# Designing a nanobody against a DUF4160 protein

The target is a bacterial DUF4160 domain-containing protein.

Target sequence: MTVHQPVHPEWSLEAENELFEMANLYPRDTGLPMTVWVSPRGNARHDVRVKVCRPHGDRMIVEDTAVVGVRPEPRVIEGPLATADFHRVAAWIRLNEAALVGYWDGDLSTGQFVRALQTV

Starting nanobody, numbered sequentially along the chain: QVQLVESGGGLVQAGGSLRLSCAASGSTDDIFQMGWYRQAPGKQRELVAAIDWKDRTKYADSVKGRFTISRDNAKNTVYLQMNSLKPGDTAVYYCNLVKNEDFIPVDYWGQGTQVTVSS

Folding the sequences together gives this model.
Amino acid sequence: MTVHQPVHPEWSLEAENELFEMANLYPRDTGLPMTVWVSPRGNARHDVRVKVCRPHGDRMIVEDTAVVGVRPEPRVIEGPLATADFHRVAAWIRLNEAALVGYWDGDLSTGQFVRALQTV
Amino acid sequence: QVQLVESGGGLVQAGGSLRLSCAASGSTDDIFQMGWYRQAPGKQRELVAAIDWKDRTKYADSVKGRFTISRDNAKNTVYLQMNSLKPGDTAVYYCNLVKNEDFIPVDYWGQGTQVTVSS
């Protein structure tokens, strides 16, 4: 399970710079076959979504991704995503909707979010 | 792209106060955090204060209790109220903004404003 800080020269050396974080989740963290990215909302004008690496494994191929919405029901926002993979991701999203929304809204820290996750 | 415009720097006597402002313009969607860093001659740039989108704040130990960061969401503007200034606070102060660009955190920086605290 991996917690990522912003890439910033001064930030990488400062433990107290944990105000902003994002989460990269590997197959071992989720039970999904691919890597997943999750972020807090900030001042975004859209609702919570997750980004998935279309190739399976621990890979983080930024050019080969899909985006899946969380609510009111999981749906592909930016694709394509293979039907079997969508069903797996959707199941994980439904299982973890409260945690995903809590992290998006800033109600959960990254550590709290990661501890709340359940695997599929 | 985001542009950051800083103001409020200057010369002040020790014990005095200054208020720095930084206004963000351009593509201001998906802002996670704004803050202030400073750099004195011969030293590395250091965090002074940061405030995130939930108004959570962080301060360097050296300024805690003397400096206050705040923001105005409607104007995408962050402020640094600096009280009880000391000669050691003399530095160029840089505004910083962190935004989410497609699940990648990206930093933007202002040009800096000089703060000089005289004895």

All structures and binding outcomes here are computed predictions, with no laboratory measurements behind them.

## The CDR loops around K51, R45 and P40

Q: In the binder's CDR3, D102 forms a salt bridge and a backbone hydrogen bond with the target's strand residue K51. What does D102M do?

A: It is expected to hurt badly, and the nanobody can no longer be placed reliably. Uncharged methionine cannot pair with lysine, which probably removes an anchor. The starting sequence remains the working design.

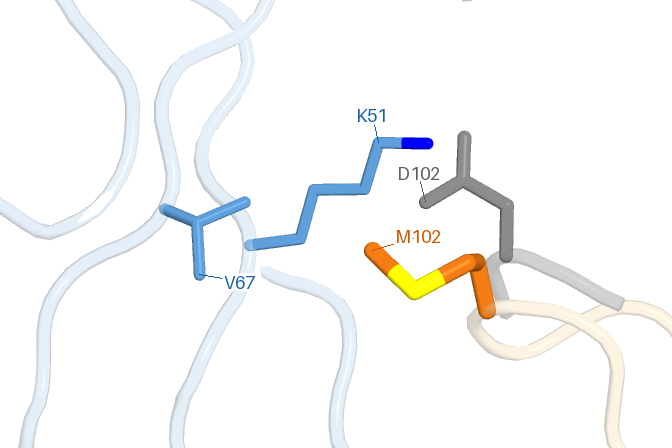
D102M near target K51 and V67, laid onto the earlier design's pose, with the old side chain gray, the new one orange and target residues blue. Throughout, dashed lines are the polar contacts of just the one model drawn; the text follows the consensus of the predictions, so the two can differ.

Q: CDR1's D29 makes a salt bridge with R45 in a target loop. How does D29P fare?

A: This change is expected to hurt and is dropped. The binding pose becomes uncertain. Proline both removes the charge and constrains the backbone, and either could be responsible.

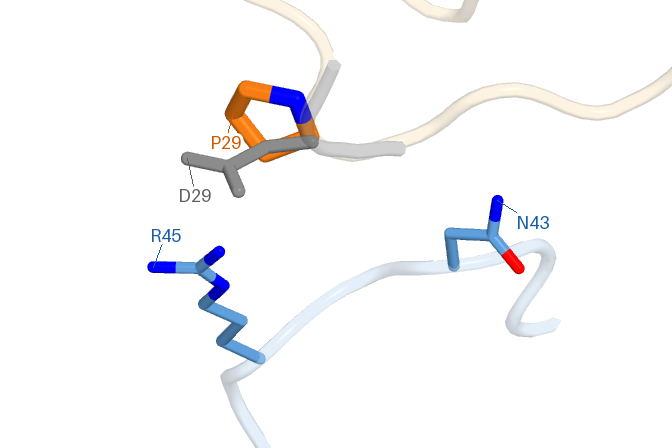
D29P near target N43 and R45.

Q: CDR2's R56 grazes target L19 and G106, while CDR3's F103 lies against target W37, V38, S39, R49, V50 and K51. What about R56S with F103W?

A: Together they are expected to hurt, so neither stays. No dependable pose emerges. Tryptophan may be too bulky for the phenylalanine's site, but the trial cannot separate the two changes.

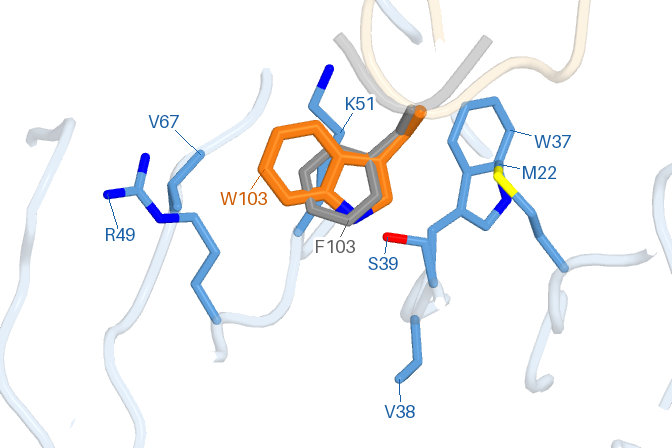
F103W near target W37, S39, R49 and K51.

Q: CDR2's W53 covers target P40, R41, G42, D105 and G106. What happens with W53F?

A: Expect this one to hurt severely. The model cannot settle on a pose, perhaps because the smaller ring covers too little of this surface. Tryptophan stays.

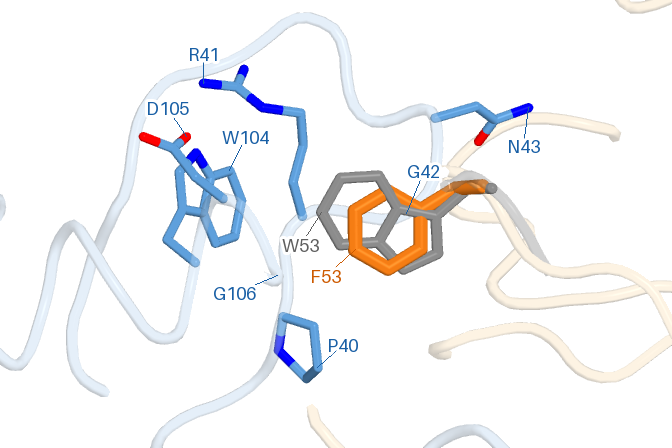
W53F near target P40, R41, G42, D105 and G106.

## CDR2 beside L19, and the CDR3 tip

Q: The binder's D52, in CDR2, only brushes the target's loop residue L19. What comes of D52N?

A: It is expected to help, and it joins the working design. N52 rests against L19 and hydrogen-bonds to its backbone. Elsewhere, binder Q33 gains hydrogen bonds to the backbone of target N17 and L19, and binder D30 gains one to target H46. A neutral amide probably suits this spot because it can donate a hydrogen bond and avoids putting a charge against leucine.

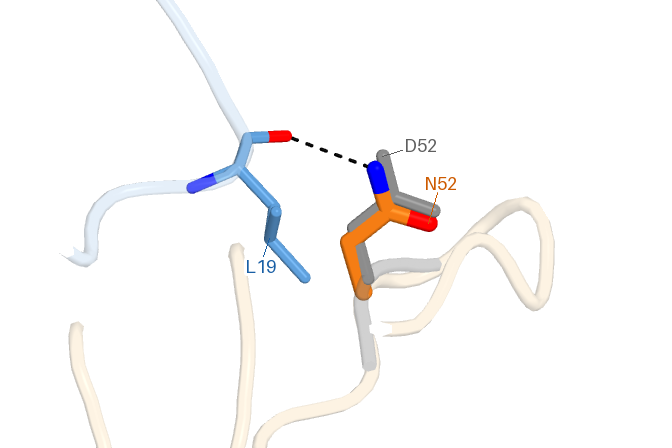
D52N beside target L19.

Q: Binder F103 sits against the target strands carrying W37 and R49. How does F103D compare?

A: The change is expected to hurt a great deal and is discarded. The pose is now unreliable. Although target R49 and K51 are positively charged, a small acid apparently cannot replace the ring's broad nonpolar contact.

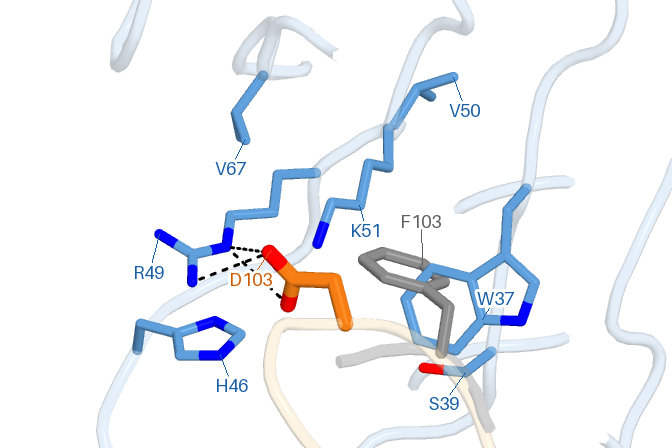
F103D near target W37, S39, R49 and K51.

Q: Next along CDR3, I104 has only a glancing contact with target M22. What does I104L bring?

A: It is expected to hurt, so isoleucine stays. Leucine meets M22 just as lightly, but binder D29 loses its salt bridge to target R45, and the hydrogen bonds from binder D30 to target H46 and binder Q33 to target N17 disappear. The local contact does not explain these distant losses.

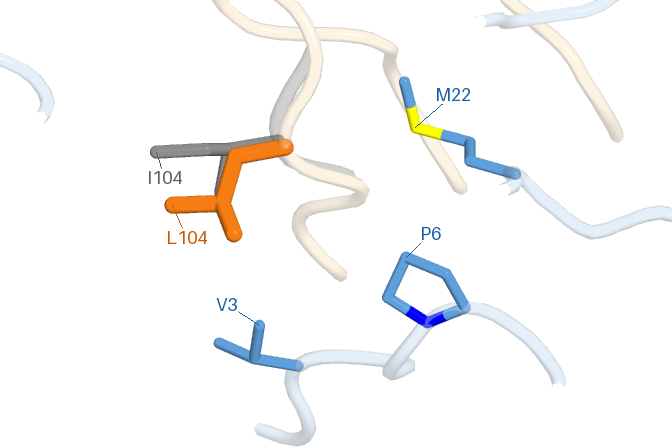
I104L near target V3, P6 and M22.

## CDR1 near H46, CDR3 near K51

Q: CDR1's D30 hydrogen-bonds to target H46 and, through its backbone, to target N43. What is the effect of D30G?

A: Glycine is expected to help, and the working design now carries it alongside N52. The backbone bond to N43 survives, while the bond to H46 goes. The contacts alone do not explain the gain, though glycine may let CDR1 bend more comfortably against the target loop.

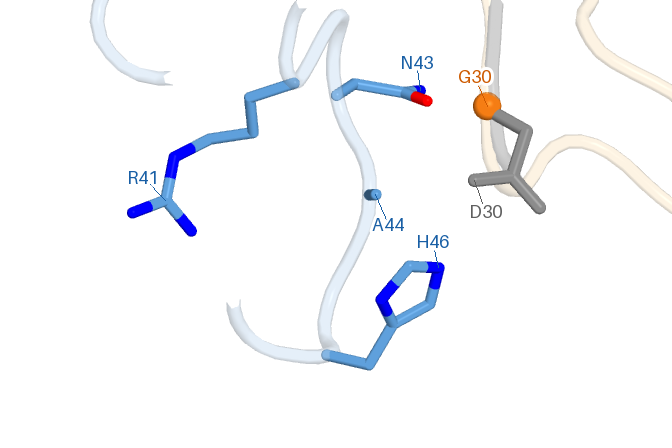
D30G near target N43, A44 and H46.

Q: Binder D102 pairs with target K51 but also lies near the like-charged target E78. How does D102I turn out?

A: It is expected to hurt heavily and is set aside. As with methionine, the pose is uncertain. Any relief from repulsion by E78 seems to be outweighed by losing the salt bridge.

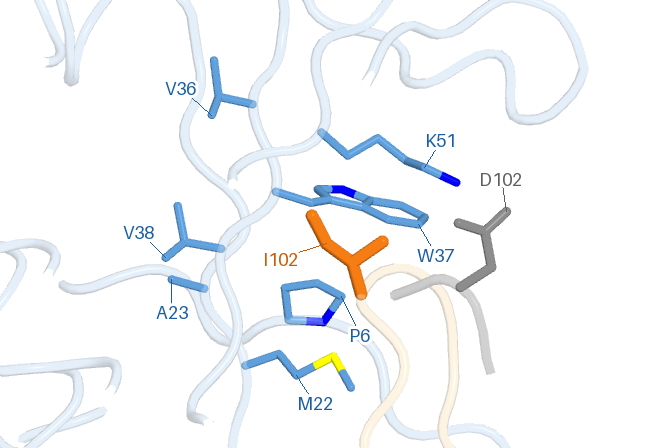
D102I near target W37, V38 and K51, laid onto the earlier design's pose.

Q: And what about D102E, at that same binder position beside target K51 and E78?

A: This too is expected to hurt badly, leaving aspartate in place. No trustworthy pose is found even though the charge is preserved. Reach therefore seems to matter as well: the longer side chain may meet K51 poorly or bring its charge closer to E78.

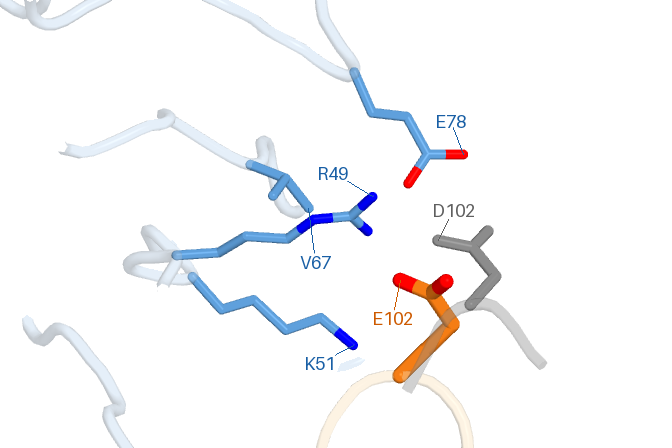
D102E near target R49, K51 and E78.

## Around F20 and the neighboring strands

Q: CDR1's F32 contacts target F20, M22, P40 and G42, and CDR3's N100 hydrogen-bonds to target S39. What do F32L and N100D do together?

A: The pair is expected to help, and both enter the working design. L32 keeps contact with F20 and P40, while D100 keeps the S39 bond and touches M22. Binder Y37 gains a hydrogen bond to target N17, binder K54 regains a salt bridge to target D107, and binder P105 leaves target H4. The smaller leucine may let the surfaces settle together, or aspartate may be a better partner for serine, but neither change can be credited alone.

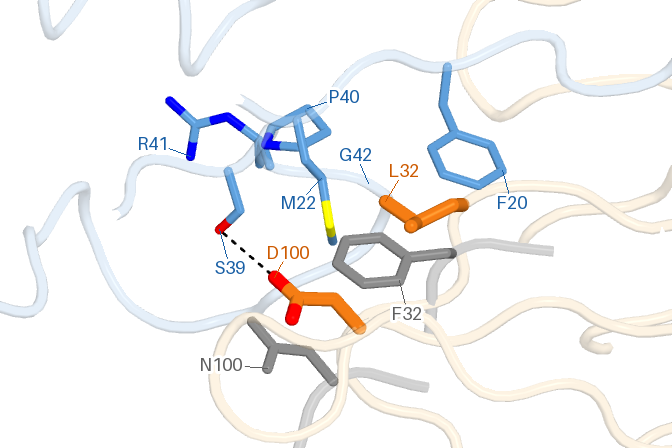
F32L and N100D near target F20, M22, S39 and P40.

Q: CDR1's Q33 touches target F20 and hydrogen-bonds to the backbone of target N17 and L19. Where does Q33Y lead?

A: Tyrosine is expected to hurt and is not kept. It lies against L19 and F20 without those hydrogen bonds, and the nanobody shifts. Binder A50 now touches L19, but binder Y37 and L47 lose N17, and binder K58 loses its bond to the backbone of target E16. The exposed target backbone seems to prefer a slim polar partner to a ring.

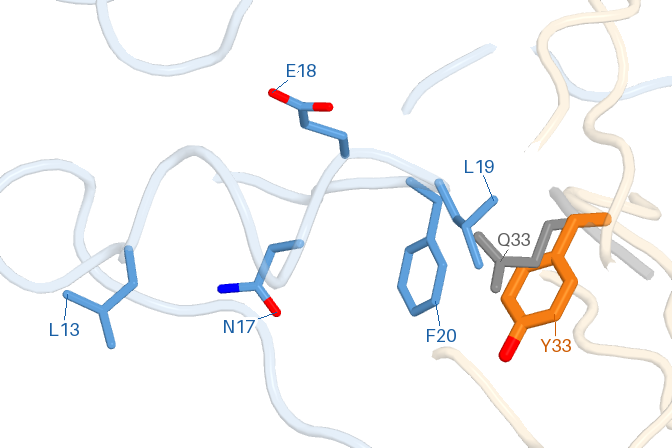
Q33Y near target N17, L19 and F20.

Q: Binder G30 makes a backbone hydrogen bond to target N43, and binder F103 rests on the strands around target W37 and V50. What follows from G30D with F103L?

A: The combination is expected to hurt greatly, and both are dropped. The pose becomes doubtful. G30D undoes an earlier gain, but previous designs held a clear pose with D30, so losing the F103 ring is a plausible, though not isolated, cause.

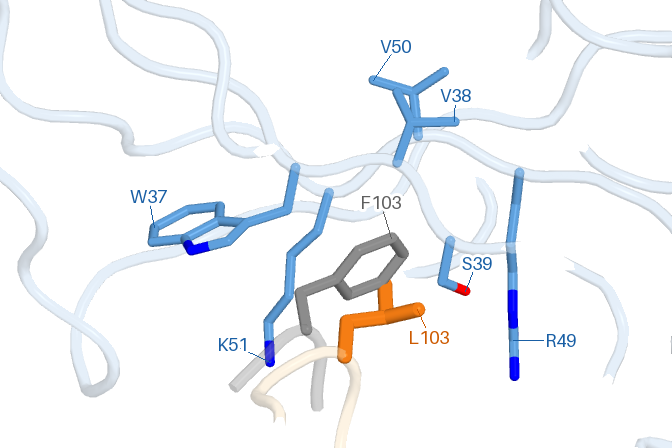
F103L near target W37, V38, R49 and V50.

## The base of CDR3 and the length of CDR1

Q: Near the end of CDR3, the binder's D107 skims target S12 and L13. Does D107S matter?

A: It is expected to make little difference, so the working design is unchanged. Serine touches and hydrogen-bonds to target E14. Binder W109 also meets E14, binder R45 reaches target L13, and binder N76 bonds to target N43. These additions bring no clear predicted gain, perhaps because contacts at the rim compete with water.

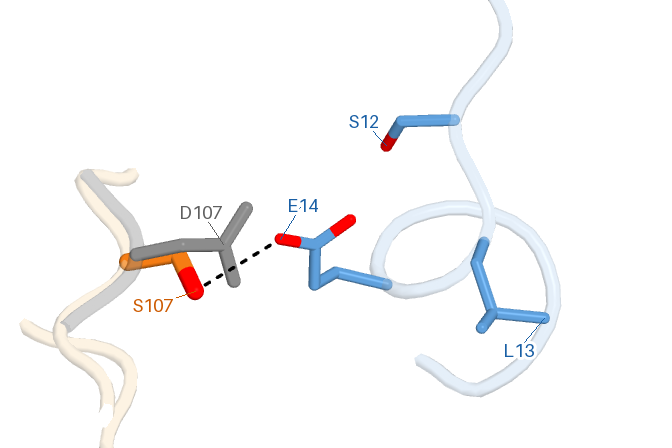
Binder D107S near target S12, L13 and E14.

Q: CDR1's T28 uses its backbone to hydrogen-bond to target N43. What about T28I?

A: The change is expected neither to help nor to hurt appreciably, and threonine stays. Isoleucine keeps the bond, which probably explains the tolerance. Binder P105 picks up target H4, while binder D29 loses its salt bridge to target R45.

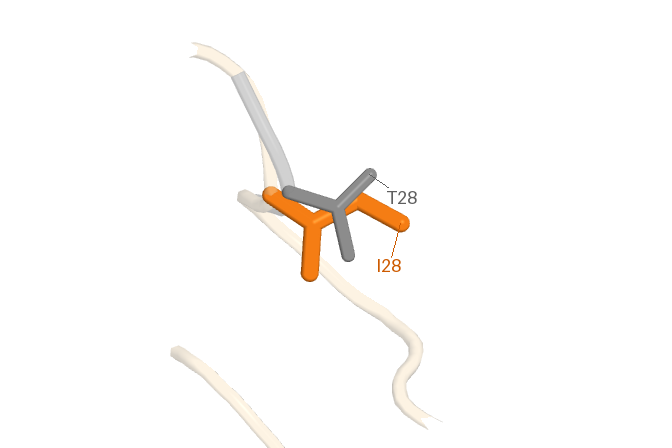
T28I, with no target residue close enough to be drawn.

Q: Binder L32 nestles against target F20 and P40. How does L32I do?

A: It is expected to hurt, so leucine remains. Isoleucine keeps F20 but trades P40 for G42, and the pose shifts. Binder P105 gains target H4, but binder Q33 loses its bonds to target N17 and L19, and binder Y37 loses its bond to N17. Branching closer to the backbone probably makes isoleucine a poorer fit and displaces neighboring Q33.

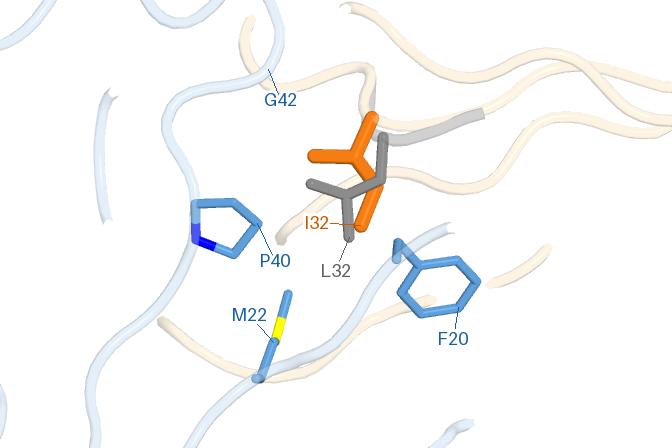
L32I near target F20, M22, P40 and G42.

## What this target wants

The best design carries D30G, F32L, D52N and N100D. It has a confidently modelled interface and is predicted to bind far better than the start.

Final sequence: QVQLVESGGGLVQAGGSLRLSCAASGSTDGILQMGWYRQAPGKQRELVAAINWKDRTKYADSVKGRFTISRDNAKNTVYLQMNSLKPGDTAVYYCNLVKDEDFIPVDYWGQGTQVTVSS

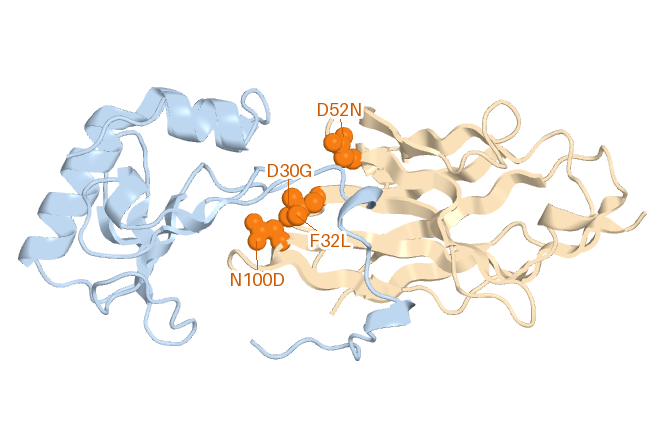
The final complex, with the target pale blue, the binder pale orange and side chains that differ from the start as orange spheres.

The predictions favor large aromatic side chains at two binder positions: tryptophan at 53 over target P40 and G42, and phenylalanine at 103 on the strands carrying target W37 and R49. They also favor aspartate at 102, paired with target K51. Neither nonpolar residues nor the longer glutamate substitute for it.

Along the target's N17 to F20 stretch, the preferred partners are neutral amides, binder Q33 and N52, that hydrogen-bond to the backbone. Binder L32 supplies nonpolar contact with target F20 and P40, and binder D100 bonds to target S39, although these two were only introduced together. At target N43, CDR1 holds on largely through its backbone, with glycine preferred at 30 and aspartate at 29 facing target R45.

The models argue against proline at binder position 29, tyrosine at 33, a smaller ring at 53, an acid at 103, and even the subtle swaps L32I and I104L. Binder positions 28 and 107 look more forgiving, but extra contacts at the rim are not in themselves expected to strengthen binding.